Engineer: The target is D-beta-hydroxybutyrate dehydrogenase from Pseudomonadota: MTSLNGKTALVTGSTSGIGLGIAQVLAQAGANIVLNGFGDSDAALAAIRAIGTEVINHAADMRNSKEIEAMFAVVHERFGALDVLVNNAGIQHVSPIETFDAQKWDDIIAINLSSGFHTTRLALPGMRTRNWGRIINIASVHGLVGSAGKSAYVAAKHGLVQHPVNRLNN

The starting nanobody, numbered sequentially, is: QVQLVESGGGMVQPGGSLRLSCAASGFPLRLAINSWVRRAPGKGPEWVSTILGPDAFTNYADSVKGRFTISRDNAKNTLYLQMNSLKPEDTALYYCAALDVLEAEEHWGQGTQVTVSS

Analyst: Every structure and binding outcome here is a computed prediction rather than a measurement.

Engineer: What happens with histidine in place of the nanobody's Leu52 and threonine in place of Gly53?

Analyst: In CDR2, Leu52 rests on the target's helical Gly21 and Ile22, while Gly53 grazes target Gly21 and Val25. The mutant ranks lower than the start, which remains the working design. It has no reliable modelled placement, so polarity or crowding beside the helix is only a possible cause.

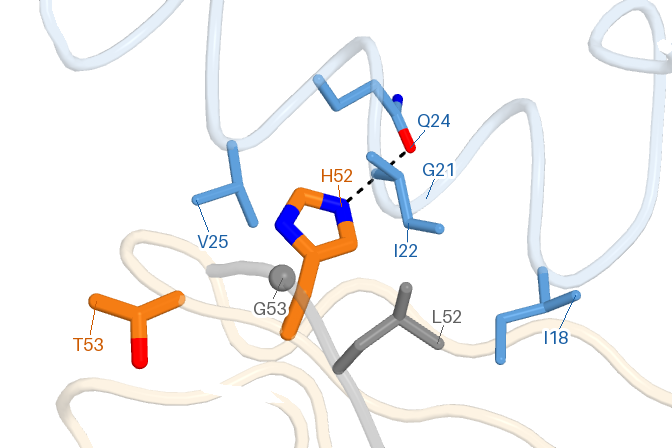
His52 and Thr53 appear near target Gly21, Ile22 and Val25, with old side chains gray, new ones orange and target residues blue. The close-ups each come from a single predicted structure, whose polar contacts are dashed; a bond that most other predictions lack is treated as absent in the text.

Engineer: And methionine in place of Gly53, with tryptophan in place of Leu102?

Analyst: Leu102, in CDR3, nestles against target Thr2, Leu4 and Ala29 and makes a backbone hydrogen bond to target Arg134. Predicted affinity falls. The new contacts are uncertain, but either larger residue might lack room.

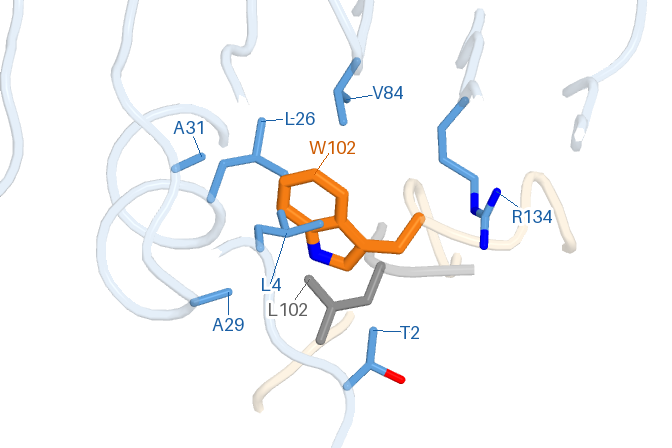
Tryptophan in place of Leu102 is overlaid on the working design's pose near target Thr2, Leu4 and Ala29.

Engineer: How about tyrosine in place of Leu52 and valine in place of Pro54?

Analyst: Leu52 covers target Gly21 and Ile22, and Pro54 meets Gln28 further along that helix. This mutant is predicted to bind worse, with no trustworthy geometry. The ring may fit poorly, or losing proline may loosen CDR2.

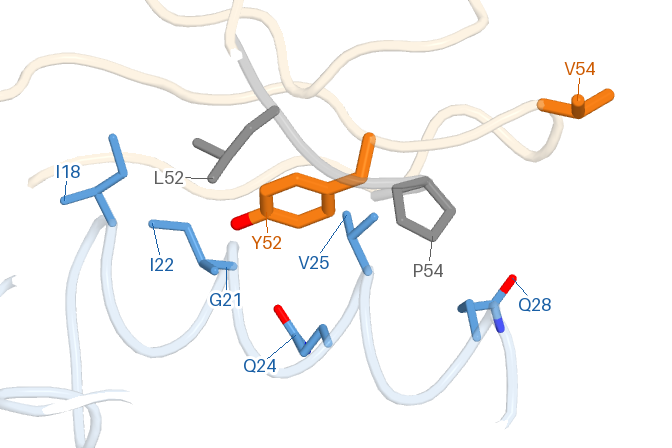
The Tyr52 and Val54 substitutions are shown with target Gly21, Ile22 and Gln28.

Engineer: What about serine in place of Val101 and aspartate in place of Glu106?

Analyst: In CDR3, Val101 touches target Leu26, and Glu106 hydrogen bonds to target Ser140. The pair underperforms in silico, leaving its contacts unclear. Serine offers less nonpolar surface, and the shorter aspartate may not reach its partner.

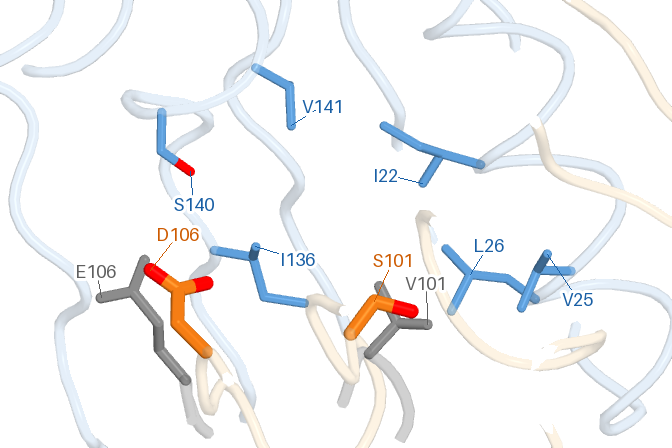
The Ser101 and Asp106 substitutions are shown with target Leu26 and Ser140.

Engineer: Suppose tryptophan goes in place of Pro28, and tyrosine in place of Ala104?

Analyst: Pro28, in CDR1, has no consistent target contact, whereas Ala104 in CDR3 lies against Ile136 on a target strand. The combination is predicted to destabilize the complex. No dependable structure emerges; tyrosine could crowd the strand, or CDR1 could change shape.

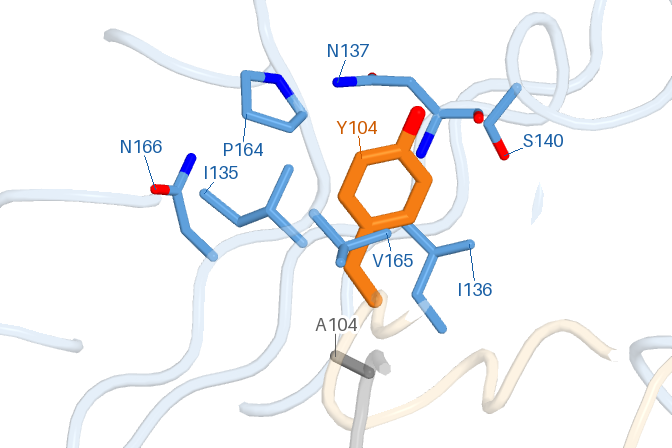
Tyrosine in place of Ala104 is superimposed on the working design's pose near target Ile136.

Engineer: And tryptophan in place of Leu99, with asparagine in place of Glu103?

Analyst: Leu99, in CDR3, brushes target Ile136, Ile138, Ser140 and Val141. Glu103 hydrogen bonds to target Thr2 and forms salt bridges with target Arg134 and Arg167. The mutant ranks lower and cannot be placed reliably. Lost charge pairing and added bulk are both plausible causes.

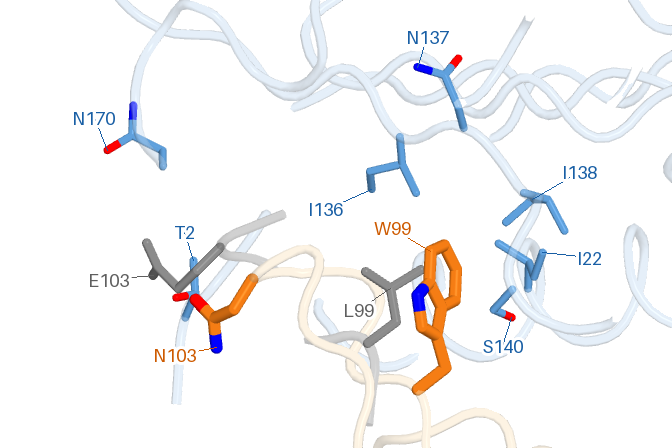
The Trp99 and Asn103 substitutions appear with target Thr2, Ile136 and Ile138.

Engineer: What does valine in place of Gly53 do alongside aspartate in place of Leu102?

Analyst: Gly53 skims target Gly21 and Val25, and Leu102 meets target Thr2, Leu4 and Ala29. Predicted affinity falls, and the arrangement is uncertain. Burying a charge on that largely nonpolar patch may be costly, though valine could also crowd the helix.

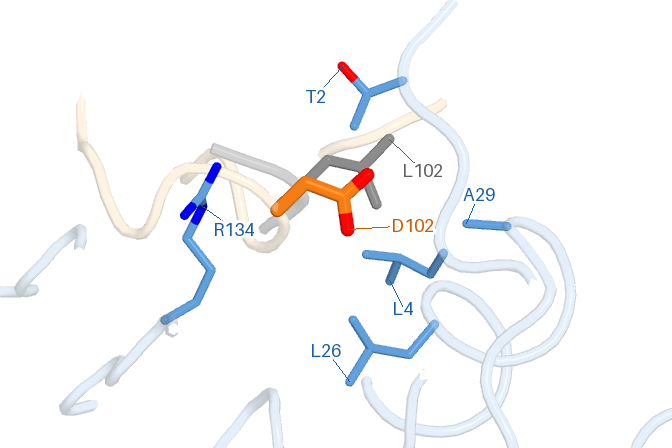
Aspartate in place of Leu102 is overlaid on the working design's pose near target Thr2, Leu4 and Ala29.

Engineer: What if aspartate in place of Leu102 comes with leucine in place of Ile33?

Analyst: Ile33, in CDR1, contacts target Ile22, while Leu102 occupies the patch around target Leu4. This mutant underperforms in silico, without interpretable contacts. Suspicion falls on the recurring aspartate, although it never appears alone.

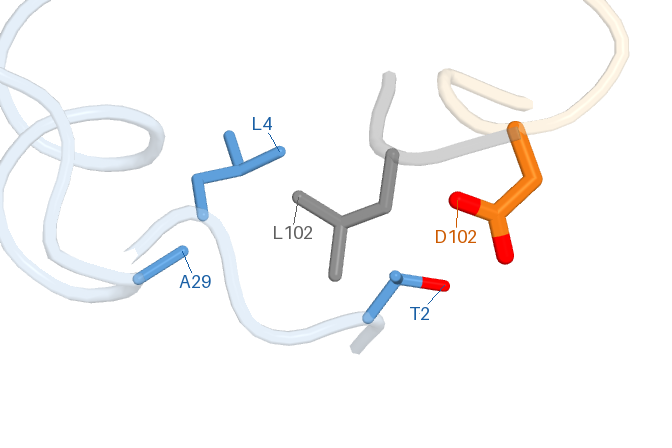
Aspartate in place of Leu102 is shown with target Thr2, Leu4 and Ala29.

Engineer: How about methionine in place of Leu99 and isoleucine in place of Ala104?

Analyst: Both original residues touch target Ile136, Leu99 only lightly. The mutant is predicted to bind worse, and its position is unresolved. Both substitutions stay nonpolar, which suggests a problem of shape, perhaps limited space at 104.

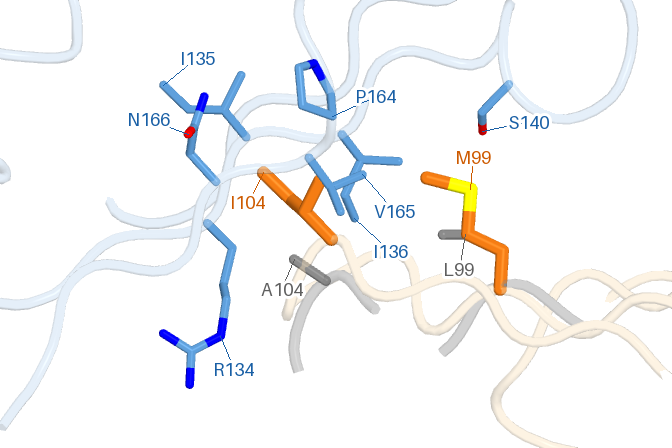
The Met99 and Ile104 substitutions are superimposed on the working design's pose near target Arg134, Ile136 and Ser140.

Engineer: And leucine in place of Glu103 alone?

Analyst: Glu103 pairs with target Arg134 and Arg167 and hydrogen bonds to target Thr2. Replacing it is predicted to destabilize the complex. The new geometry is uncertain, but leucine's side chain can form none of those bonds, which likely explains the loss.

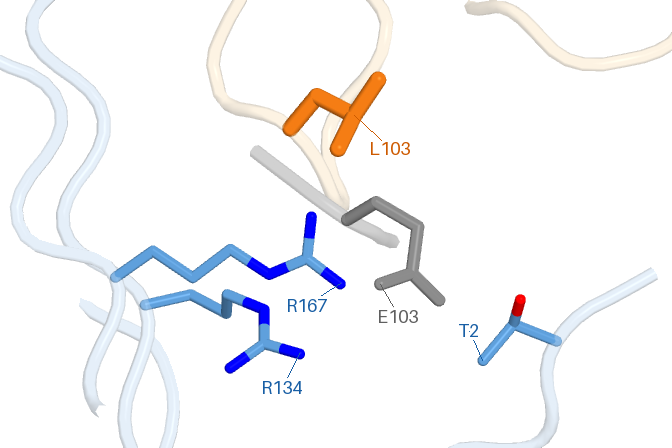
Leucine in place of Glu103 appears with target Thr2, Arg134 and Arg167.

Engineer: What about phenylalanine in place of Leu52 and aspartate in place of Val101?

Analyst: Leu52 sits against target Gly21 and Ile22, and Val101 against target Leu26. The mutant ranks lower, with no credible placement. This nonpolar helix face may tolerate the charge poorly, or the ring, or both.

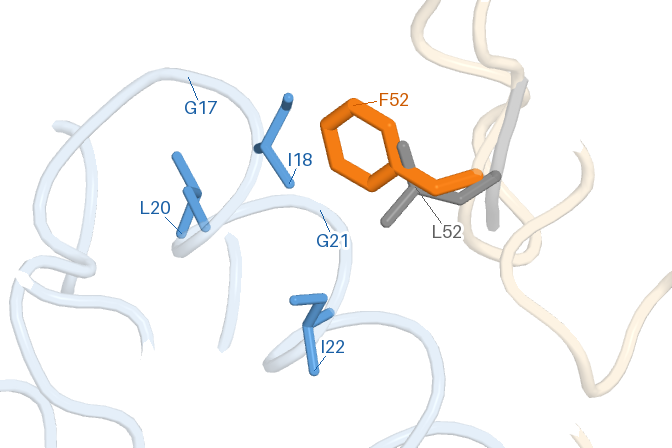
Phenylalanine in place of Leu52 is overlaid on the working design's pose near target Ile18, Gly21 and Ile22.

Engineer: And tryptophan in place of Thr50, with histidine in place of Glu106?

Analyst: Thr50, in CDR2, lightly contacts target Val141 and His142, while Glu106 bonds to target Ser140. Predicted affinity falls. Without a dependable structure, crowding and a lost hydrogen bond remain guesses.

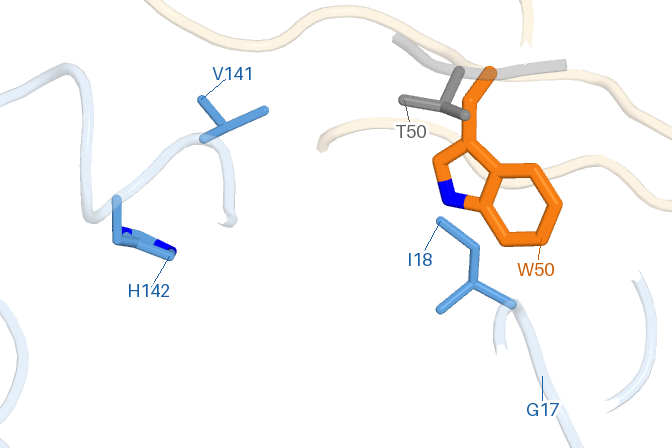
Tryptophan in place of Thr50 is shown with target Val141 and His142.

Engineer: How about methionine in place of Ile33 and valine in place of Leu102?

Analyst: Ile33 touches target Ile22, and Leu102 touches target Thr2, Leu4 and Ala29. The mutant ranks far higher and becomes the working design. Met33 only grazes target Ile138 and His142, while Val102 keeps target Thr2 and Leu4. Elsewhere, framework Trp47 gains contact with target Leu144, Glu103 makes a backbone hydrogen bond to target Arg134, and Glu106 bonds to the backbone of target His142. The interface may settle into a closer fit, but neither substitution can take the credit alone.

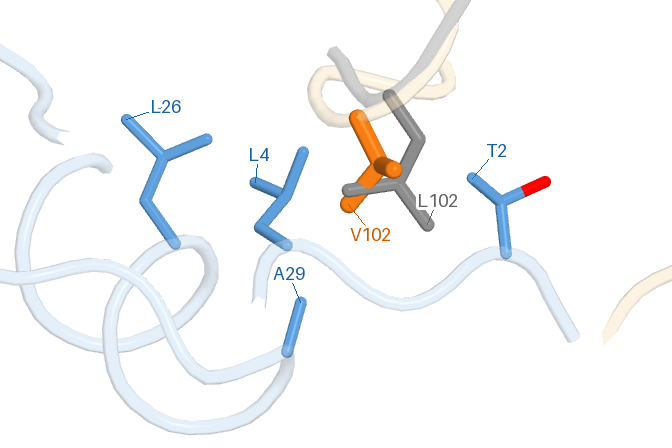
Valine in place of Leu102 appears with target Thr2, Leu4, Leu26 and Ala29.

Engineer: What happens with tyrosine in place of Val102?

Analyst: Val102 lies against target Thr2 and Leu4. Predicted affinity falls sharply, so valine stays. The new contacts cannot be trusted, but a large ring probably does not fit here, consistent with the earlier tryptophan mutant.

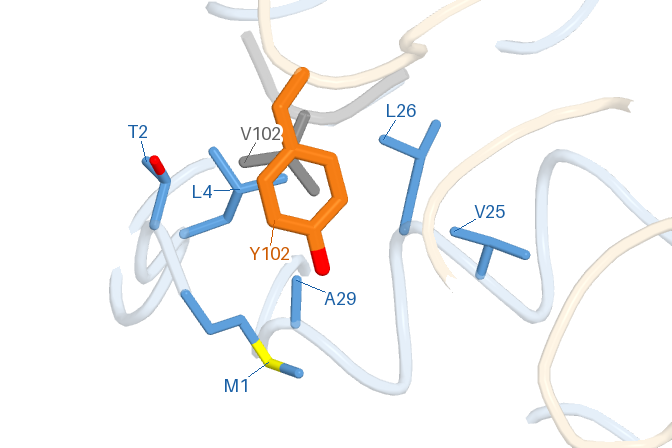
Tyrosine in place of Val102 is shown with target Thr2, Leu4 and Ala29.

Engineer: And valine in place of Phe57?

Analyst: Phe57, in CDR2, covers target Gly17 and Ile18. Predicted affinity is about the same, and the working design keeps phenylalanine. Val57 retains only target Gly17, suggesting that the ring's extra contact adds little.

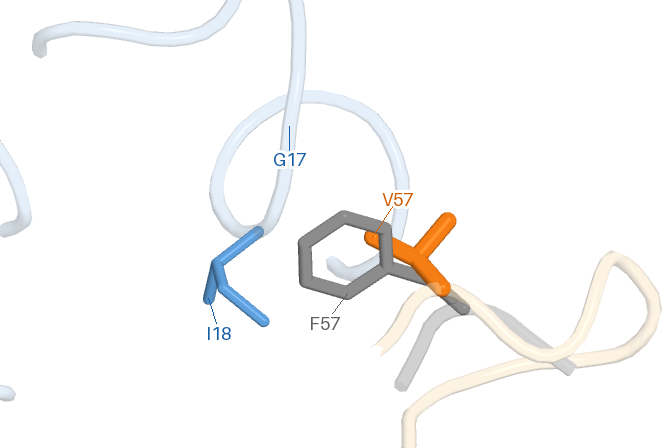
Valine in place of Phe57 appears with target Gly17 and Ile18.

Engineer: What about leucine in place of Val101?

Analyst: Val101 contacts target Leu26. This mutant is predicted to bind far better and becomes the working design. Leu101 lies against target Ile22 and Val25, so its longer nonpolar side chain may fit the helix more fully. The nanobody's Leu31, Met33 and Trp47 gain packing against target Val25, Ile138 and His142, respectively. Meanwhile, its Ser35 and Val37 lose their contacts with target His142, including a hydrogen bond from Ser35.

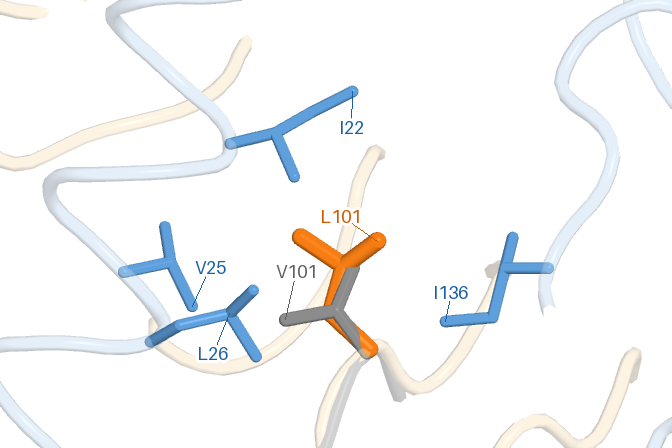
Leucine in place of Val101 is shown with target Ile22, Val25 and Leu26.

Engineer: Which design ranks highest overall?

Analyst: The one carrying Met33, Leu101 and Val102, which far outperforms the start in silico and has a confidently predicted interface: QVQLVESGGGMVQPGGSLRLSCAASGFPLRLAMNSWVRRAPGKGPEWVSTILGPDAFTNYADSVKGRFTISRDNAKNTLYLQMNSLKPEDTALYYCAALDLVEAEEHWGQGTQVTVSS

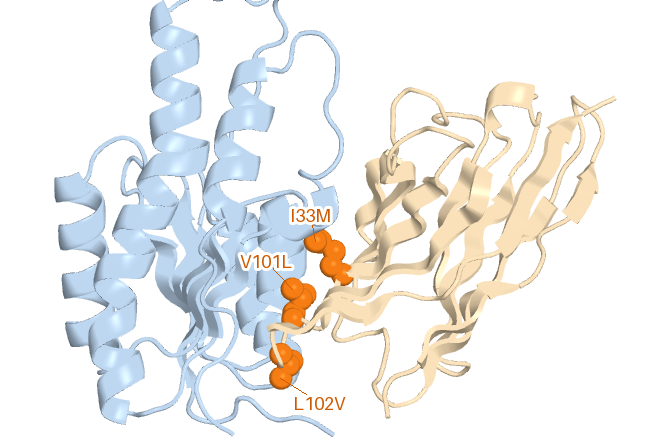
The whole final complex shows the target in pale blue and the nanobody in pale orange, with side chains that differ from the start as orange spheres.

Engineer: What does this target want from a binder?

Analyst: The predictions favor aliphatic side chains along the target helix from Ile18 to Gln28, supplied by the nanobody's Leu31, Leu52, Pro54 and Leu101, with the clearest evidence for Leu101. They also favor compact residues in CDR3: Val102 against target Thr2 and Leu4, and probably Ala104 against target Ile136, which Leu99 also covers.

Acidic side chains suit the target's arginines, with Glu103 pairing with Arg134 and Arg167, and Glu105 with Arg167. The nanobody's Met33 and Trp47 meet target Ile138 and His142, while position 57 accepts phenylalanine or valine.

The predictions argue most directly against tyrosine at 102 and against trading Glu103 for a nonpolar residue. Less certainly, since the evidence comes from paired substitutions, they disfavor rings at 52, added bulk at 53 or 104, and polar or charged side chains at 101 and 102.